# Side-chain edits in a minibinder against oyster collectin-11

The binder covers a surface of collectin-11 from oysters (Ostreidae) where an exposed, tyrosine-rich strand runs between two helices. One helix presents mainly leucine and phenylalanine, while the other mixes nonpolar side chains with glutamates. Nothing here is measured: all structures and effects on binding are computed predictions.

Target sequence: MAVLAHLQALCQSFGSKLAEPVTQEEVVFLGRETMQIGNNGDYFIGIHDIFLEGEWMYAYSRKPVTLTMPWASGNPDNYHEEDCVEIDSSPQFHGMWGDALCSYPLYYICEYDSSDYIQAPAVIG

Starting binder, 89 residues: MKVLKEEEMRIASGDEEDGLKIIIYNKADSKEDQKDIENLSDEEKKEFKKFLKELKKAIEKAMKKNKGKSSKEILKAVKKAVKEFFKKQ

Predicted structure:
């Protein structure tokens, strides 16, 4: 938890949180964005099963994850207590998810929710 | 030592539906960066927290100033504000 909690605090210190995708559209968006970075890296998001193995929870909202989690082949393996979710942007995994040690030195994604600031779509006709 | 650099950030949004999600990517956990963060003095931690608070203010100001605009326009304003913030550092 220490490294994930540190990343959460870092995101929160500039007004965000570790990414918590709650729709399939957000899942697809995050995977696509990590692939567009082009570094083939792995990215922590705000999902873990630290408190109960196999029971995935959002780190900030502390609610169970109920969406279909797009696990890469062979994941989650839960071997060696890999309790944190990461997005694998490599060409082999195409932005699908794996589990990793929460202490592993990966990239990460912070997210702002800016829904209160955007214009509602105009209805024409 | 600098823990967060402009070139280590990507800002993006989903354009169409429920609101703008501004995604900030950063590599903070290379073996060397992780050790540097843990070894910061109390004064360096205080300055880093001040730096992050000022970054937060710049982002929030850009979003508030552009309230009611499209997600694309807000994203553009936030990117500009972050770029200007790092120029002053």
């Amino acid at each position: 938890m220490a490294v994930l909690a540190h990343l959460q605090a870092l995101c929160q210190s500039f007004g965000s949180k570790l990414a918590e995708p709650v729709t399939q559209e957000e899942v697809v968006f995050l995977g696509r964005e990590t692939m567009q970075i082009g570094n083939n890296g792995d990215y922590f998001i705000g999902i873990h099963d630290i408190f109960l193995e196999g029971e995935w929870m959002y780190a900030y909202s502390r609610k169970p994850v109920t969406l279909t989690m797009p696990w890469a082949s062979g994941n989650p393996d839960n071997y060696h207590e890999e309790d944190c979710v990461e997005i694998d942007s490599s060409p082999q995994f195409h932005g699908m998810w794996g589990d990793a040690l929460c202490s592993y030195p990966l990239y990460y994604i912070c997210e702002y929710d800016s829904s209160d600031y955007i214009q509602a779509p105009a209805v024409i006709g | 030592m600098k823990v967060l650099k402009e070139e280590e950030m990507r800002i993006a949004s989903g354009d169409e539906e429920d609101g703008l999600k501004i995604i900030i990517y950063n590599k903070a956990d290379s073996k060397e960066d992780q050790k540097d963060i843990e070894n910061l003095s109390d004064e360096e931690k205080k300055e880093f927290k001040k730096f992050l608070k000022e970054l937060k203010k710049a982002i929030e100001k850009a979003m508030k100033k552009n309230k009611g605009k499209s997600s694309k326009e807000i994203l553009k304003a936030v990117k500009k504000a972050v770029k200007e913030f790092f120029k002053k550092q």

Each variant is made from the best design so far, called the template, and compared with it. Edits carry forward only when a variant becomes the template. Residues belong to the binder unless labelled as the target's.

## 1. Positions 22 and 24

The edits are I to P at position 22 and I to A at position 24, both in the second strand. I22 rests on target Y112, and I24 on target F14 and C110. The variant is predicted to bind far worse. No reliable bound arrangement emerges. Proline probably disrupts strand pairing while alanine removes nonpolar bulk, but their effects cannot be separated.

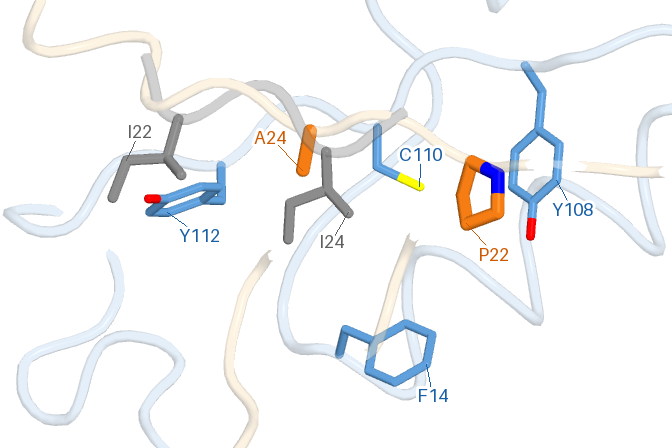
I to P at position 22 and I to A at position 24 near target F14, C110 and Y112, with old side chains gray, new ones orange and target residues blue. Throughout, dashed lines are the polar contacts of just the one model drawn; the text follows the consensus of the predictions, so the two can differ.

## 2. Positions 25 and 27

Y to F at position 25 accompanies K to A at position 27. Y25 contacts target I37, Y43 and Y107, the last shared with K27. Computed binding comes out about equal to the template's. F25 lies against target E33, T34, I37 and I109, while A27 makes little contact, suggesting that neither the hydroxyl nor the lysine is essential.

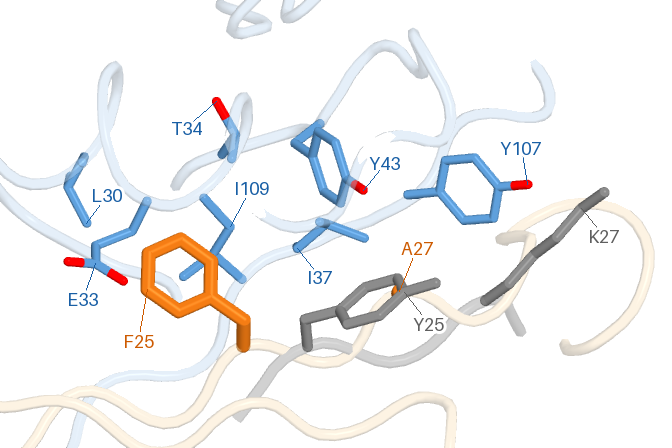
Y to F at position 25 and K to A at position 27, with target I37, Y43 and Y107.

## 3. Positions 21 and 69

The edit is K to R at positions 21 and 69. K21 forms salt bridges with target E26 and E111, and loop residue K69 shares a backbone hydrogen bond with target Q119. The binder is expected to bind about as tightly. The arginines preserve these interactions, which likely explains the tie.

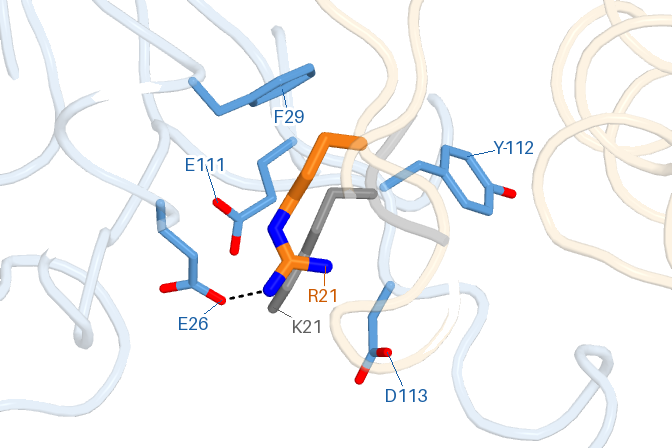
K to R at position 21, with target E26, F29 and E111.

## 4. Positions 13 and 63

S to Y at position 13 joins M to E at position 63. S13 grazes target F29, while M63, in the second helix, leans on target Y112 and Y117. The predicted result is a steep decline in binding. The binder cannot be placed with confidence. A charge against two aromatic rings may be costly, though the bulky new tyrosine could contribute.

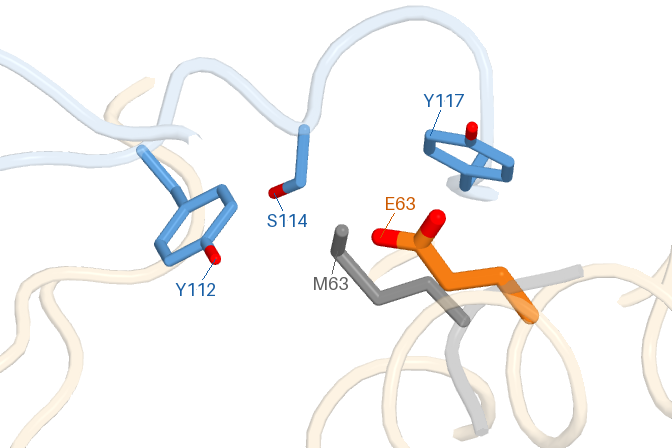
M to E at position 63, overlaid on the template's pose, with target Y112, S114 and Y117.

## 5. Positions 13 and 28

The edits are S to A at position 13, which skims target F29, and A to S at position 28, a loop site without a lasting contact. Against the template, the variant roughly ties on modelled affinity. S28 hydrogen-bonds to the backbone of target L106 and meets target Y108, but these contacts bring no evident benefit.

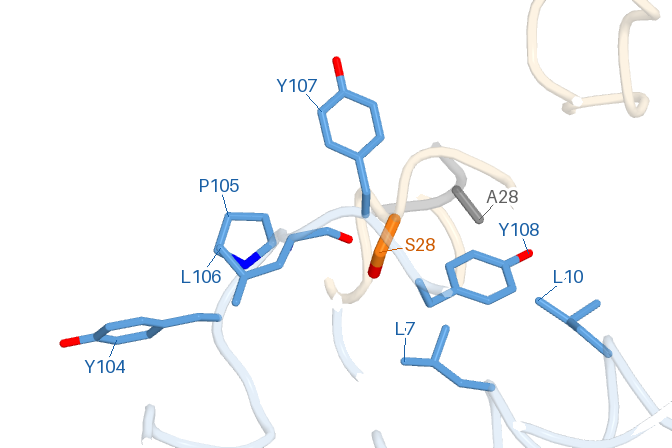
A to S at position 28, with target L106 and Y108.

## 6. Positions 17 and 37

E to H at position 17 comes with I to G at position 37. E17 has no stable partner, and binder I37 only brushes target H6. The prediction is essentially unchanged binding. H17 scarcely reaches target P121 and G37 holds no contact, so both sites appear peripheral.

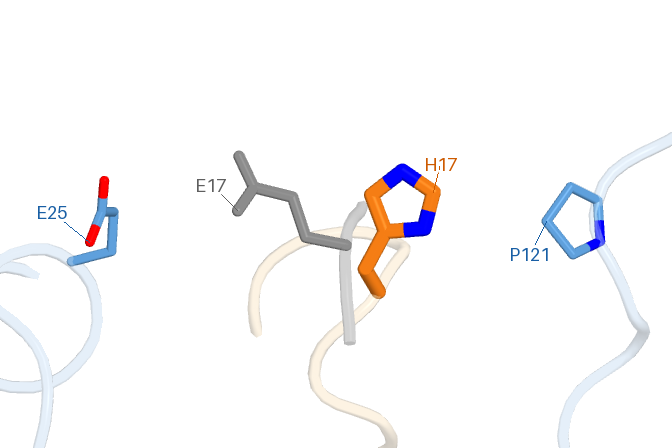
E to H at position 17, with target E25 and P121.

## 7. Positions 14 and 27

G to F at position 14 accompanies K to L at position 27. G14, in the first strand, hardly reaches target F29, and K27 lies on target Y107. The variant is predicted to bind better and becomes the template. Binder F14 covers target E25, E26 and F29, while L27 settles against target I37 and Y43. Both plausibly bury more nonpolar surface, though neither is tested alone.

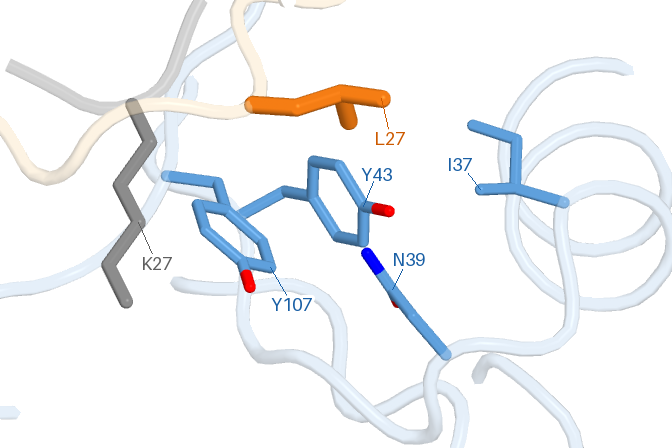
K to L at position 27, with target I37, Y43 and Y107.

## 8. Positions 13 and 26

The edits are S to N at position 13, beside target F29, and N to F at position 26. N26 contacts target Y108 and hydrogen-bonds to its backbone through both main chain and side chain. Modelled binding comes out weaker than the template's. F26 reaches target F14 and C110 but gives up the side-chain hydrogen bond. The ring may fit poorly, although N13 could share responsibility.

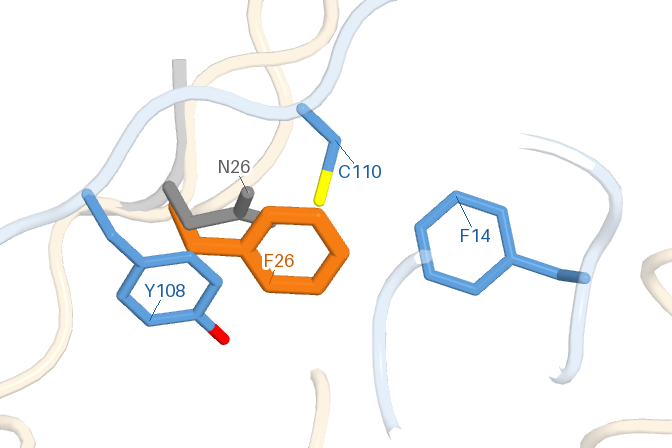
N to F at position 26, with target F14, Y108 and C110.

## 9. Positions 31 and 33

The first helix receives K to Q at position 31 and D to R at position 33. K31 touches target P105, and D33 hydrogen-bonds to target Y108. The binder is expected to bind more tightly, and both edits carry forward. Those contacts persist, while Q31 bonds to the backbone of target S103, and R33 and Q34 reach target L10. Together these may seat the helix more firmly.

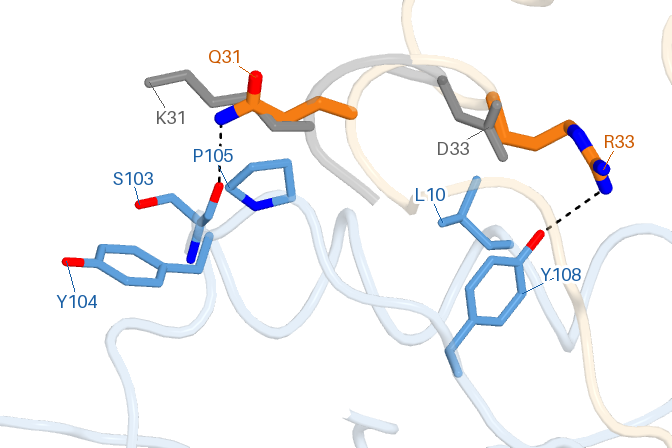
K to Q at position 31 and D to R at position 33, with target L10, S103, P105 and Y108.

## 10. Positions 10, 27 and 40

This variant combines R to Q at position 10, L to Q at position 27 and L to I at position 40. R10 forms a salt bridge with target E33, L27 covers target I37 and Y43, and L40 lacks a steady partner. What follows is a large predicted decline in binding. Both glutamines touch target I37, and Q27 bonds to target N39. This apparently fails to replace the lost salt bridge and packing against target Y43.

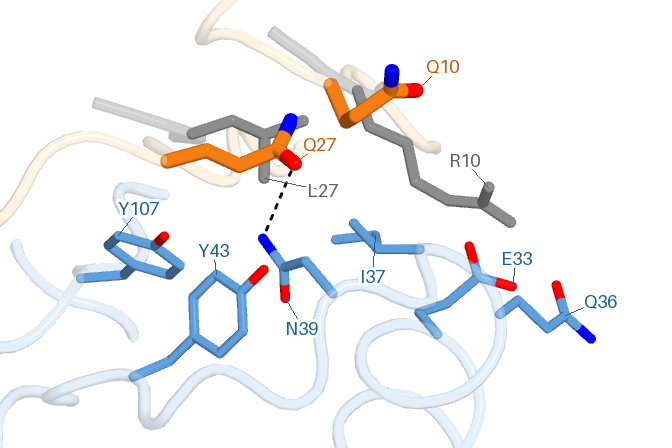
R to Q at position 10 and L to Q at position 27, with target E33, I37, N39 and Y43.

## 11. Positions 12 and 21

A to Y at position 12 joins K to Y at position 21. A12 lightly touches target F29 and E33, while K21 pairs with target E26 and E111. The variant loses heavily to the template on computed affinity. Y12 makes fuller contact, but Y21 makes almost none. Losing both salt bridges is the likeliest cause, consistent with the earlier tolerance of arginine.

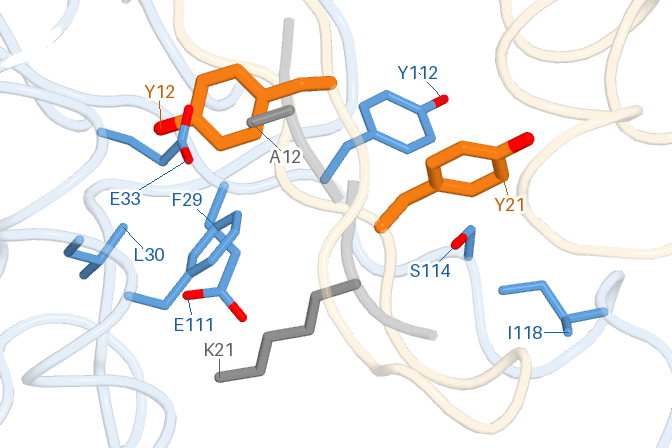
A to Y at position 12 and K to Y at position 21, with target F29, E33 and E111.

## 12. Positions 25, 29 and 49

The edits are Y to F at position 25, D to N at position 29 and K to E at position 49. Y25 sits against target E33, T34, I37 and I109, D29 meets target P105 and L106, and K49 has no lasting contact. The prediction is enhanced binding, making this the template. F25 adds target Y43, N29 keeps target P105, and E49 remains unengaged. Since F25 was also part of a tie in variant 2, the charge changes may matter, but the contacts do not settle this.

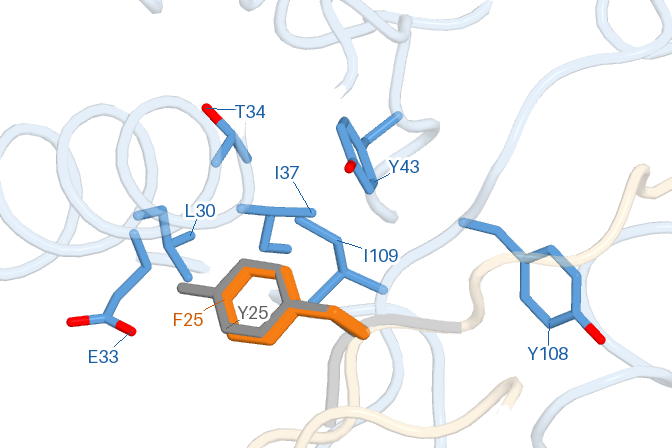
Y to F at position 25, with target T34, I37, Y43 and I109.

## 13. Positions 30, 33 and 67

S to M at position 30 accompanies R to K at position 33 and K to R at position 67. S30 bonds to the backbone of target Y104 and L106, R33 engages target L10 and Y108, and K67 has no steady partner. The variant is predicted to bind worse. M30 trades side-chain hydrogen bonds for contact with target L7 and L10, K33 largely disengages, and R67 bonds to the backbone of target D116. The losses in the first helix may outweigh the gains.

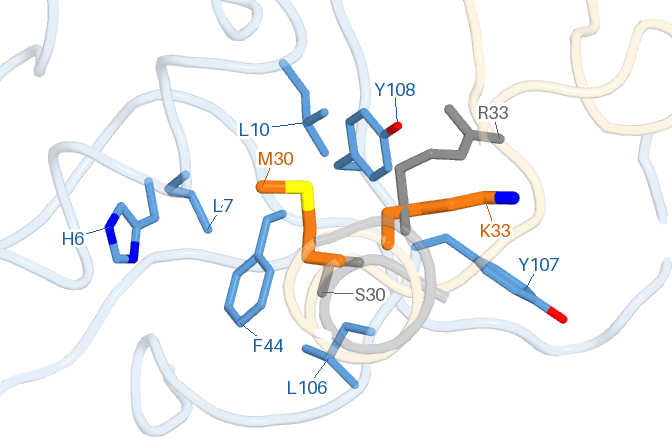
S to M at position 30 and R to K at position 33, with target L7, L10, L106 and Y108.

## 14. Positions 26 and 30

The edits are N to L at position 26 and S to F at position 30. The old side chains bond to the target backbone, N26 at target Y108 and S30 at target Y104 and L106. Computed binding comes out about level with the template's. L26 contacts target Y108 and C110, and F30 spreads over target V3, H6, L7, L10 and Y108. Nonpolar packing seems to offset the lost hydrogen bonds.

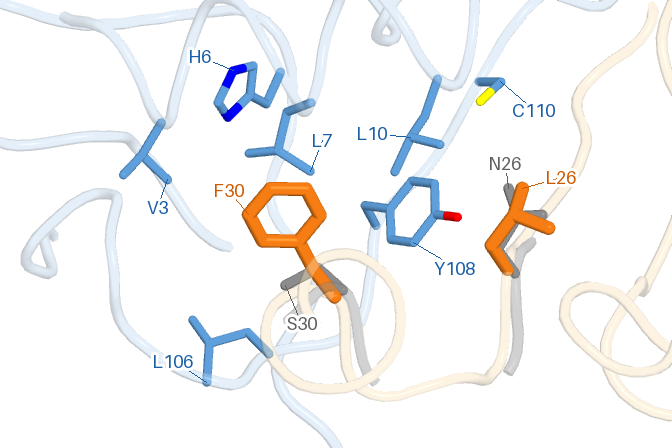
N to L at position 26 and S to F at position 30, with target L7, L10, Y108 and C110.

## 15. Positions 12 and 67

A to H at position 12 joins K to V at position 67. A12 grazes target F29 and E33, and K67 holds no stable contact. The binder is expected to bind about as tightly. H12 hydrogen-bonds to target E33 and V67 meets target I118. Losses elsewhere, including I24's contact with target F14, may cancel these gains.

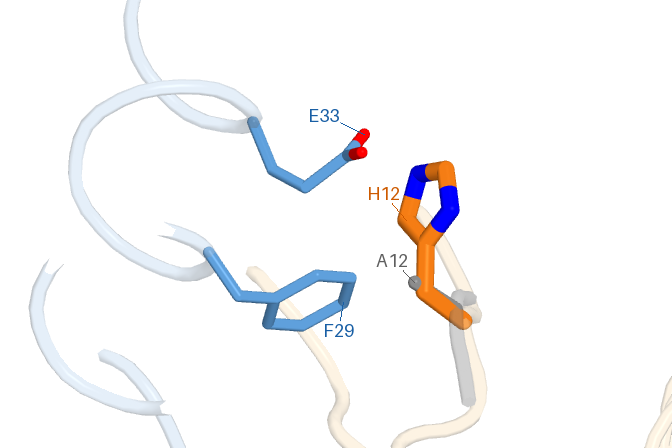
A to H at position 12, with target F29 and E33.

## 16. Positions 14 and 59

The edits are F to L at position 14, which covers target E25, E26 and F29, and I to T at position 59, which rests on target Y112. They bring a predicted decline in binding. L14 no longer reaches target E25, and T59 only skims target Y112. Reduced nonpolar coverage at either site could be responsible.

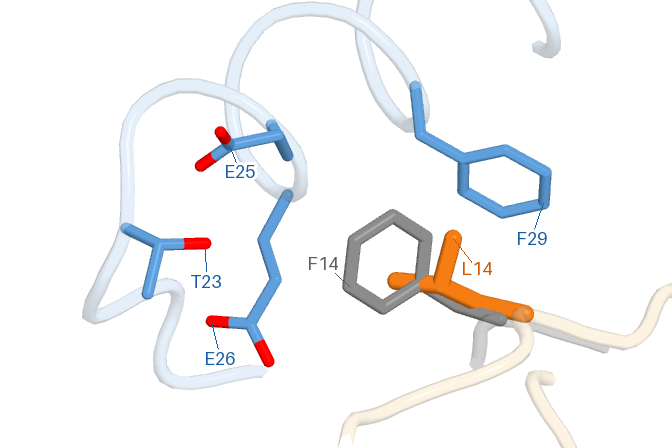
F to L at position 14, with target E25, E26 and F29.

## 17. Positions 13 and 31

S to L at position 13 accompanies Q to E at position 31. S13 brushes target F29, while Q31 touches target P105 and bonds to the backbone of target S103. The variant wins on modelled affinity and becomes the template. L13 remains marginal and E31 loses the hydrogen bond, so their own contacts do not explain the gain. Closer packing of neighbouring A12 against target F29 and E33 may help.

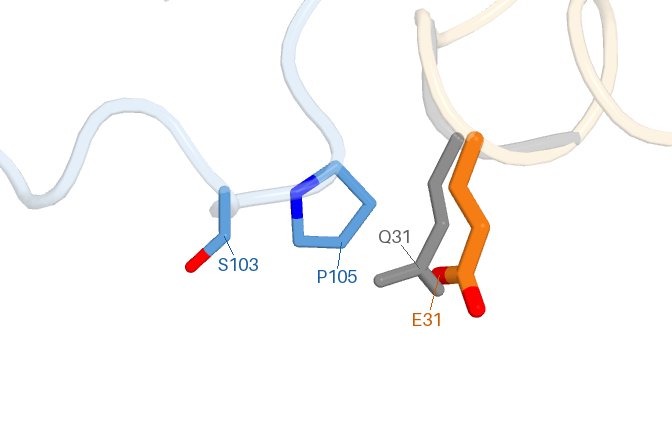
Q to E at position 31, with target S103 and P105.

## 18. Positions 16 and 25

The edits are E to P at position 16 and F to N at position 25. E16 lies near the like charges of target E26 and D113, and F25 contacts target E33, T34, I37, Y43 and I109. The prediction is sharply reduced binding. N25 retains only target I37, and P16 has no steady contact. Losing the ring probably outweighs any relief of repulsion, and proline may also distort the first strand.

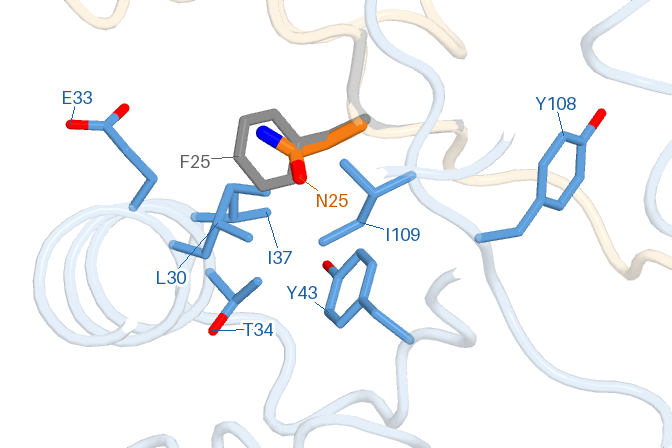
F to N at position 25, with target T34, I37, Y43 and I109.

## The resulting design and what the target favors

Variant 17 is the best overall and is predicted to bind far better than the starting binder. It carries the new residues L13, F14, F25, L27, N29, E31, R33 and E49.

Final sequence: MKVLKEEEMRIALFDEEDGLKIIIFNLANSEERQKDIENLSDEEKKEFEKFLKELKKAIEKAMKKNKGKSSKEILKAVKKAVKEFFKKQ

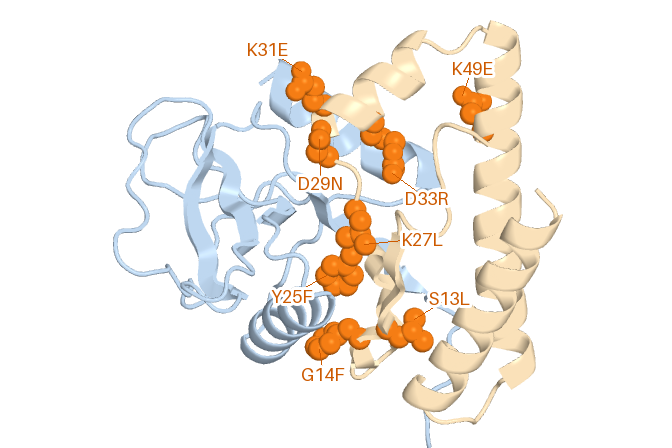
The final complex, with the target pale blue, the binder pale orange and side chains that differ from the start as orange spheres.

The predictions favor a binder strand whose backbone pairs with target Y108, C110, Y112 and S114, with isoleucines at positions 22 and 24. They favor lysine or arginine at 21 for target E26 and E111, and an aromatic ring at 25 with leucine at 27 for the patch around target I37 and Y43. On the flanks, they favor phenylalanine at 14 over target F29, arginine at 10 and 33, and nonpolar residues at 59 and 63. Positions 26 and 30 accept either asparagine with serine or leucine with phenylalanine.

Because the edits come in groups, these preferences are inferences. The predictions argue against proline in the strands, a neutral residue at 21, polar replacements at 25 or 27, and a negative charge at 63. Extra contacts at the rim do not by themselves ensure stronger predicted binding.